# Varying a nanobody against a Pseudomonas polyhydroxyalkanoic acid system protein

The surface this nanobody covered was a patchwork of helix, strand and loop, where hydrophobic side chains lay beside backbone groups available for hydrogen bonding. It belonged to a polyhydroxyalkanoic acid system protein from Pseudomonas. All structures and outcomes here were computed, and none was confirmed by experiment.

Target sequence: MANVKITREHNLGLDKALASARALVDGLAEQYGLTTYWSDTGVTVKHGLTGITGTLEVTDKVVTVFVELNFLQSAFKGVIESTINSILNKELG

Starting nanobody: QLQLVESGGGLVQAGGSMRLSCAASRNTPLPGMGWHRQAPGKQRELVAKILYGTPSYADSVKGRFTISRDNTKNTVYLQMNSLKVEDTAVYYCAALTSEGLLVYWGQGTQVTVSS

A model of the two together, with the target as the first chain:
């Protein structure tokens, strides 16, 4: 099992970080074909065509993105890491 | 730029059938193609897909819908049988390229199932 885990610091505070995450993930859901399952502190997403599942969690100080990949999905690890880092750099950088 | 050209859709009585078609504008490798739908007030959801030649279906349509693909033409079809009012939605063709996880969408076609 291959994993992607990316943690990024932020200075937005919890409420503003959650609002930013909602706007970001809603925009990405169309581009990547994601189904979203929101909670009080984050979101679980599923990529419809591949079945890849990921989680974004927010605290007052950090955003953590975690994607668990099975054997067949592991070929996507590099593009997932690159894509998530690019998105987070754009949004938080 | 990849474009997906959809055909089919419209109004149909419950219990009826309808076939959707979608062709890619270019003959580029597309490891995944499929159909999503979005009903009013709901998220867009997967209906059926073919990924690396293997079809799969949402539980709500298994046994009623059949996805097929002409790999020589990058064309995907959705045969919808035993239609229910709950199947009413805008249906979107979707495709995945080999280079990433971005999904390319068609414009969507309305399917309305009346009782």
């Amino acid at each position: 099992m291959a994993n992607v885990k990316i943690t990024r610091e932020h200075n937005l505070g919890l409420d503003k970080a959650l609002a930013s995450a909602r706007a970001l993930v809603d925009g990405l859901a169309e581009q990547y074909g994601l189904t979203t399952y929101w909670s009080d502190t984050g979101v679980t997403v599923k990529h419809g065509l591949t079945g890849i599942t990921g989680t974004l969690e927010v605290t007052d100080k950090v955003v953590t993105v975690f994607v668990e990949l099975n054997f067949l999905q592991s070929a996507f690890k590099g593009v997932i890491e690159s894509t998530i880092n690019s998105i987070l750099n754009k949004e938080l950088g | 730029q990849l474009q997906l050209v959809e055909s089919g859709g419209g109004l149909v009585q419950a219990g009826g059938s309808m076939r959707l078609s979608c062709a890619a504008s270019r003959n580029t490798p597309l490891p995944g193609m499929g159909w999503h739908r979005q009903a009013p007030g709901k998220q867009r959801e997967l209906v059926a897909k073919i990924l690396y030649g293997t079809p799969s279906y949402a539980d709500s349509v298994k046994g009623r819908f059949t996805i097929s693909r002409d790999n020589t033409k990058n064309t995907v079809y959705l045969q919808m049988n035993s239609l229910k009012v709950e199947d009413t939605a805008v249906y979107y063709c979707a495709a995945l390229t080999s280079e990433g996880l971005l999904v390319y969408w068609g414009q969507g076609t309305q399917v309305t199932v009346s009782s």

Numbering runs sequentially along each chain, without an antibody scheme. Each step was made from the best design so far, the current lead, and compared with it. Replacements were always in the binder.

## Step 1: L101V

The predicted effect of L101V was much weaker binding. In CDR3, L101 had rested against target Y32, H47, F76 and I80, with its backbone hydrogen-bonded to H47. The variant had no reliable pose, perhaps because valine was too short to span that patch.

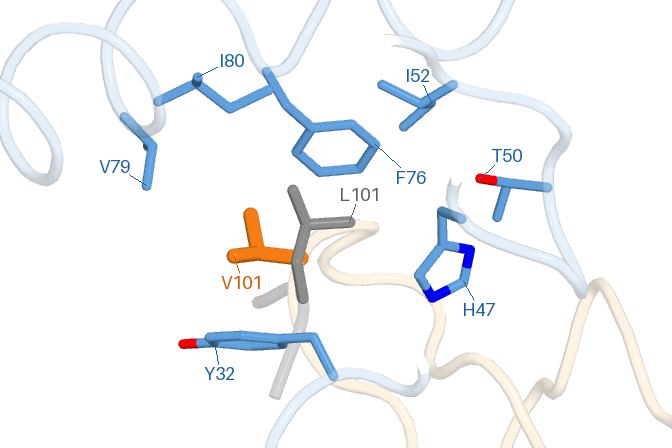
L101V beside target Y32, H47, F76 and I80, with the old side chain gray, the new one orange and target residues blue. Dashes in these pictures mark polar contacts in a single prediction; the text goes by what most predictions agree on, which may be fewer bonds.

## Step 2: L51Q, A94G and L101V

With L51Q, A94G and L101V applied, predicted binding was greatly reduced. Binder L51 (CDR2) and A94 (CDR3) had only grazed the target loop around L49. L101V had caused a large loss alone, so the other replacements could not be judged.

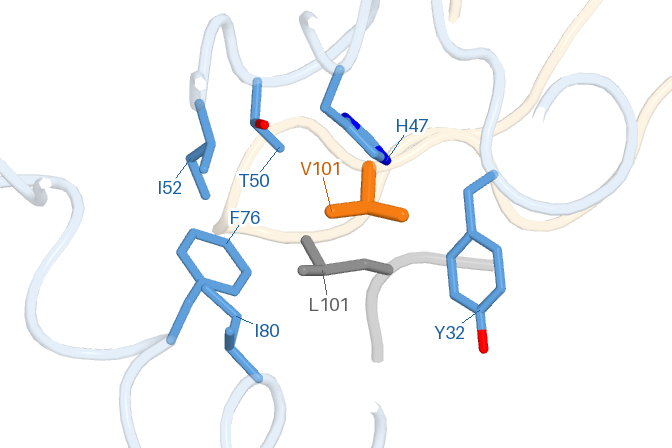
L101V, overlaid on the earlier pose, near target Y32, H47 and F76.

## Step 3: M33L

The M33L variant was predicted to bind about as strongly as the current lead, and was not kept. Both hydrophobic side chains at this CDR1 position merely brushed target L49.

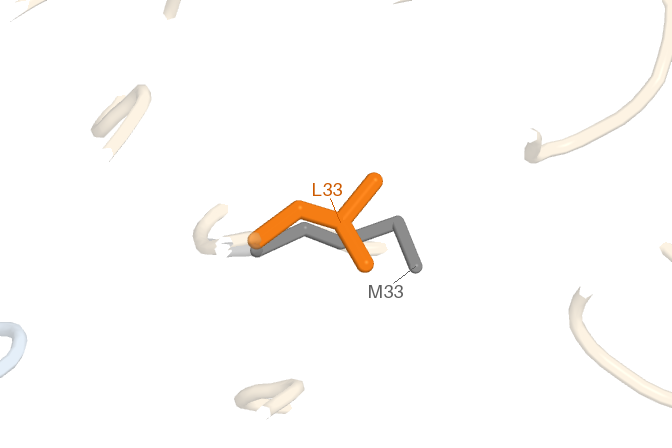
M33L, with no target residue close enough to draw.

## Step 4: L102P

According to the model, L102P likely diminished binding severely. This CDR3 leucine had lain against target Q31 and Y32. Proline restricts the backbone and lacks an amide hydrogen, so it may have distorted a stretch where both neighbors made backbone hydrogen bonds to the target.

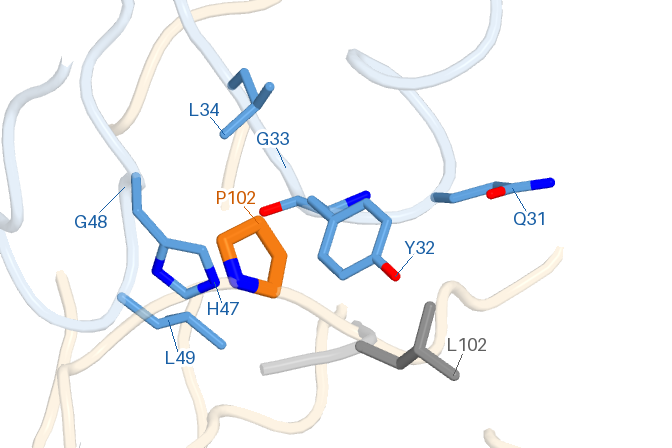
L102P, overlaid on the earlier pose, near target Q31 and Y32.

## Step 5: L101T

The expected effect of L101T was far weaker binding. Threonine is shaped like valine but more polar, and probably could not reproduce leucine's packing among target Y32, H47, F76 and I80.

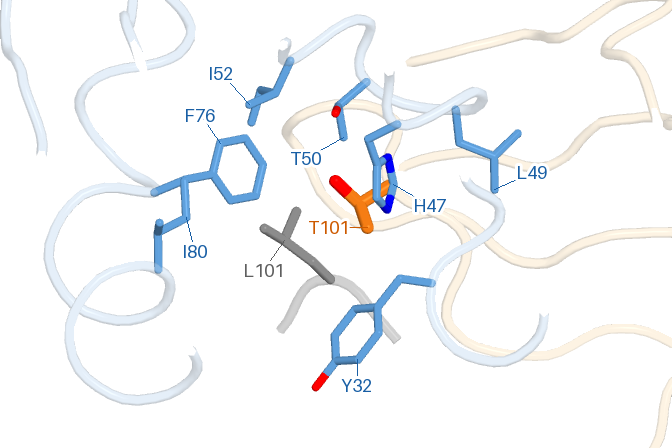
L101T, placed on the earlier pose, among target Y32, H47, F76 and I80.

## Step 6: A94P, L102F and V103T

With A94P, L102F and V103T in CDR3, modelled binding fell sharply. Binder A94 had skimmed target L49, while binder L102 and V103 had engaged target Q31 and Y32. Without a dependable pose, the loss could not be traced to one replacement.

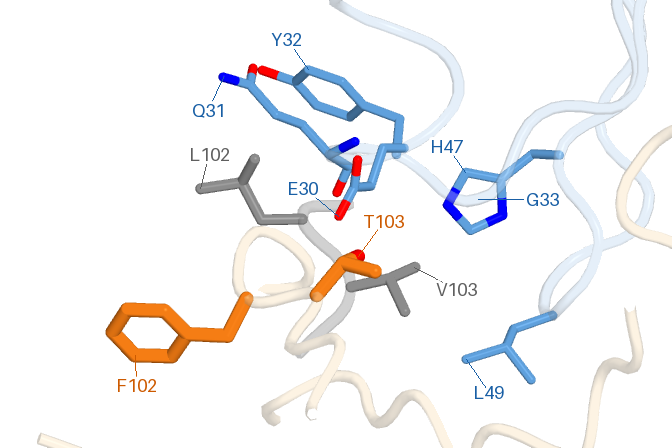
V103T and L102F, overlaid on the earlier pose, near target Q31, Y32 and L49.

## Step 7: L96R

The L96R variant was predicted to bind much more weakly than the current lead, still the starting design. In CDR3, L96 had lightly touched target H47, L49 and T50. A long, charged arginine may have been hard to accommodate beside that loop.

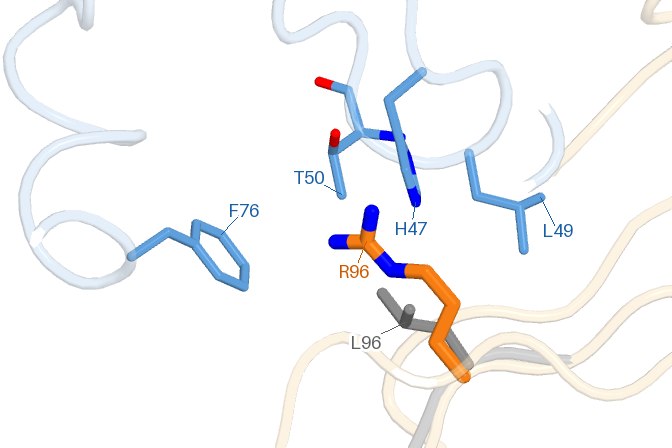
L96R, placed on the earlier pose, near target H47, L49, T50 and F76.

## Step 8: V103T

By the model's account, V103T likely enhanced binding, and this variant became the current lead. Like valine, threonine made a backbone-to-backbone hydrogen bond with target Q31 and leaned on Y32. It gave up packing against target L49 but added a hydrogen bond to the backbone of Y32, so the benefit plausibly came from supplying a hydroxyl without extra bulk. Elsewhere, binder L96 gained contact with target F76, and binder L101 with target V79.

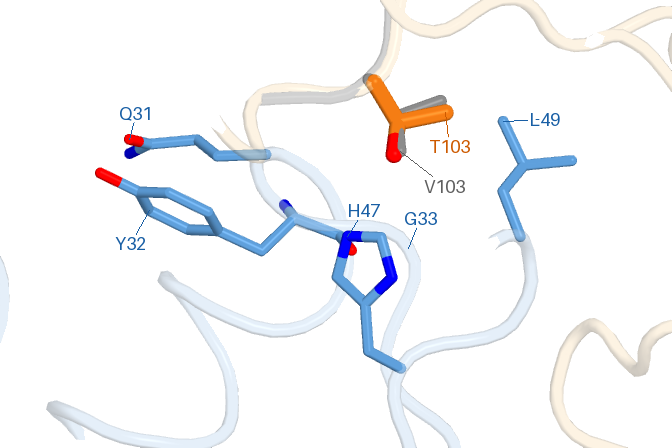
V103T beside target Q31, Y32 and L49.

## Step 9: M33Q, G34I and A94Y

The computed result of M33Q, G34I and A94Y was much weaker binding. The CDR1 residues M33 and G34 had scarcely reached target L49, whereas binder A94 had sat against it. Larger side chains at 34 and 94 may have crowded that leucine, though no replacement was isolated.

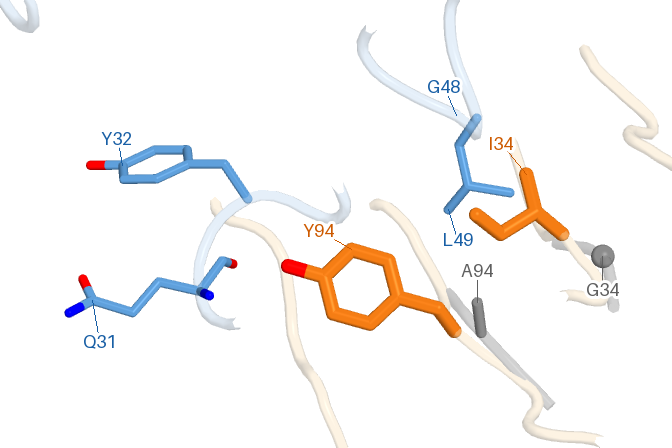
A94Y and G34I, overlaid on the earlier pose, near target Y32, G48 and L49.

## Step 10: A95I, L102Y and T103F

With A95I, L102Y and T103F applied, computed binding dropped steeply. Binder A95 had grazed target L49, and positions 102 and 103 had contacted target Q31 and Y32. Each replacement added bulk to CDR3, and phenylalanine also removed threonine's hydroxyl. Any of these changes could have contributed.

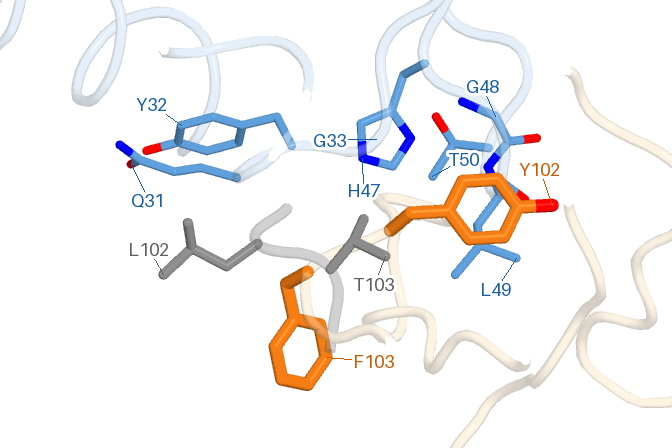
T103F and L102Y, placed on the earlier pose, near target Q31, Y32 and L49.

## Step 11: L101K

The L101K variant was expected to bind far more weakly than the current lead. Leucine had nestled among target Y32, H47, F76, V79 and I80. Lysine had the reach that valine and threonine lacked, but its charge presumably suited this largely nonpolar site poorly.

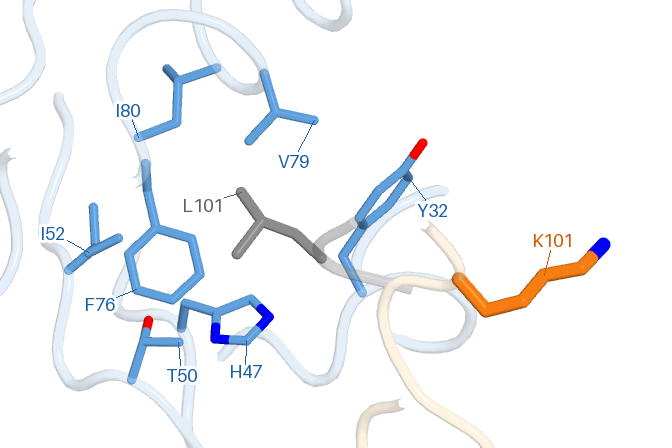
L101K, overlaid on the earlier pose, among target Y32, H47, F76, V79 and I80.

## Step 12: L102K

The model indicated that L102K likely strengthened binding, and it joined V103T in the current lead. Lysine kept leucine's contact with target Q31 but lost the one with Y32. The contacts did not explain the gain, although they suggested that a charge could fit here.

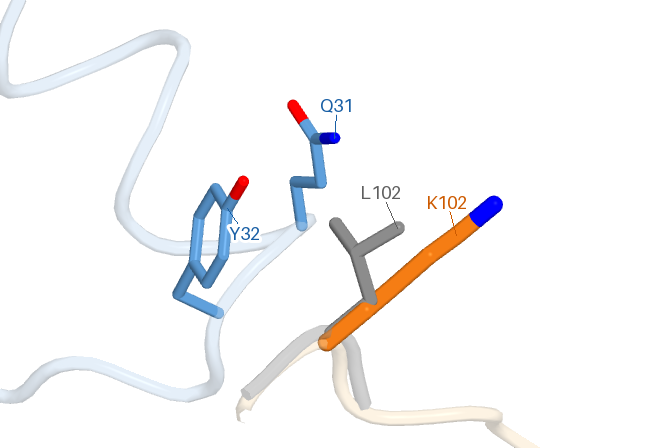
L102K beside target Q31 and Y32.

## Step 13: T103V

The predicted effect of T103V was weaker binding, so threonine stayed. Valine retained the backbone bond with target Q31 and packed against Y32, G33 and L49. However, the hydrogen bond to the target's Y32 backbone disappeared, as did the contact between binder L46 and target G48. Together with step 8, this suggested that the hydroxyl was worth more than valine's extra packing.

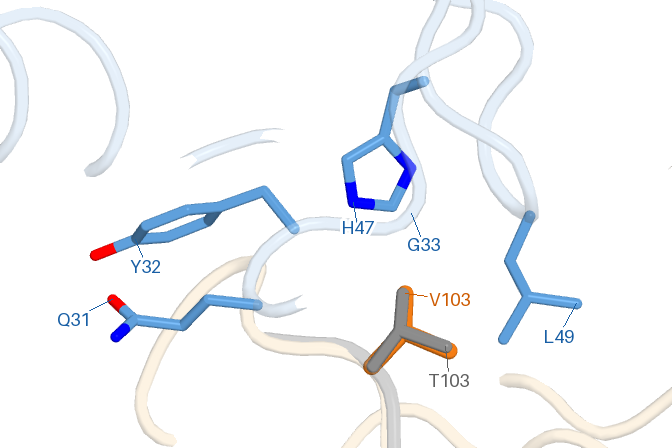
T103V beside target Q31, Y32, G33 and L49.

## Step 14: L51V, G100Q and K102A

With L51V, G100Q and K102A in place, modelled binding was greatly reduced. Binder L51 had rested on target T50, binder K102 on target Q31, and G100 in CDR3 had just reached target F76 and V79. Shorter side chains or the loss of glycine's flexibility could have been responsible, but no trustworthy pose emerged to distinguish them.

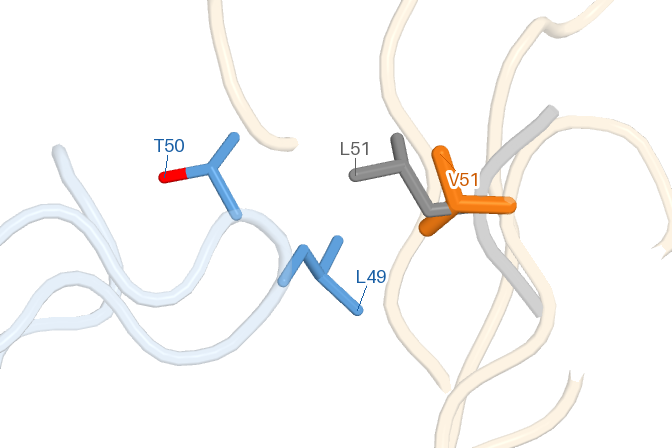
L51V, placed on the earlier pose, near target L49 and T50.

## Step 15: L51F, L96I and T103V

The variant with L51F, L96I and T103V was predicted to bind more strongly than the current lead, and replaced it. Where binder L51 had contacted target T50, the larger phenylalanine also reached L72, Q73 and F76. Binder I96 settled against target L49 and F76, whereas leucine had only skimmed the loop. Binder V103 again traded the hydrogen bond to target Y32 for contact with L49.

In the framework, R44 gained a salt bridge with target E30, while binder Q43 lost its contacts with target T35 and T36. Since T103V alone had been unfavorable, the gain probably came from broader hydrophobic packing at 51, 96 or both.

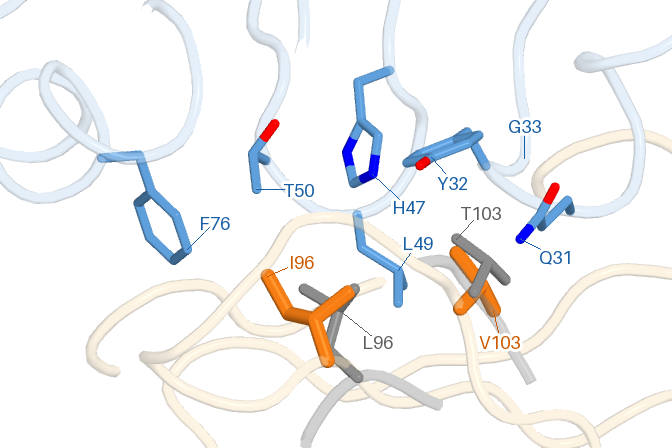
T103V and L96I near target Q31, Y32, L49 and F76.

## Step 16: Y52W

From what the model said, Y52W likely left binding about the same, and it was not kept. The CDR2 tyrosine had lain against target L72 and F76. Tryptophan kept the L72 contact and hydrogen-bonded to that residue's backbone but lost F76, apparently an even trade.

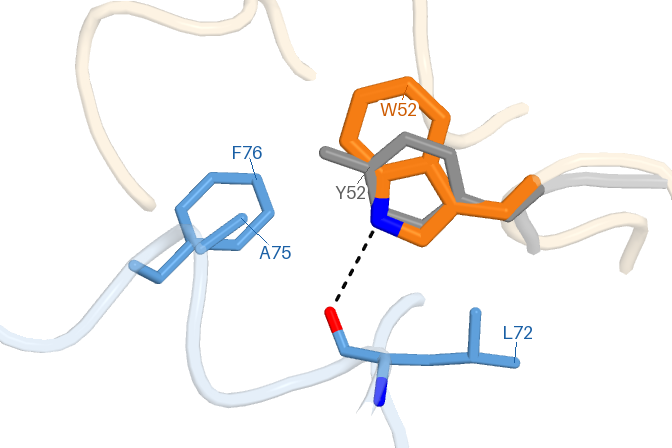
Y52W beside target L72, A75 and F76.

## What this target wants from a binder

The best design came from step 15 and was predicted to bind far better than the start. It carried L51F, L96I and L102K, with position 103 back at valine.

Final nanobody: QLQLVESGGGLVQAGGSMRLSCAASRNTPLPGMGWHRQAPGKQRELVAKIFYGTPSYADSVKGRFTISRDNTKNTVYLQMNSLKVEDTAVYYCAAITSEGLKVYWGQGTQVTVSS

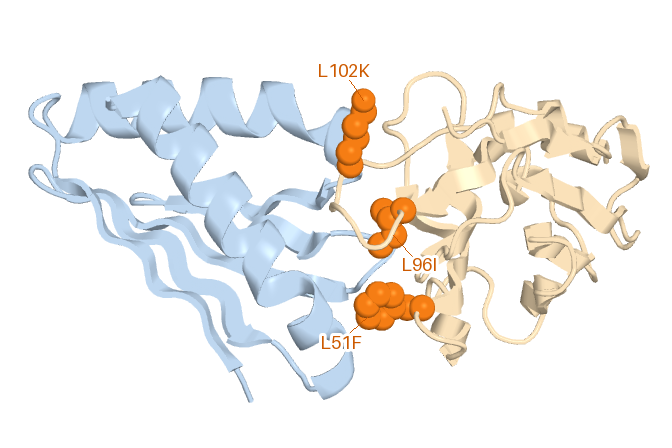
The final complex, with the target pale blue, the binder pale orange and side chains that differ from the start shown as orange spheres.

The predictions favored leucine at binder position 101, set among target Y32, H47, I52, F76 and I80. Lysine was preferred to leucine at binder 102, beside target Q31. Binder 103 suited a small branched residue, backbone-bonded to target Q31. Threonine beat valine in direct comparisons there, but was never tried alongside F51 and I96.

Around this core, the predictions favored hydrophobic coverage: aromatic rings at binder 51 and 52 over target L72 and F76, and isoleucine at binder 96 against target L49 and F76, with F51 and I96 supported only in combination. Binder H36, R44, K49 and W105 also made contacts but were never varied.

The changes to avoid, by these predictions, were shorter, polar or charged side chains at binder 101, proline at 102 and arginine at 96. Combinations adding bulk at binder 34, 94, 95 or 103 also fared poorly, though their individual effects remained unresolved.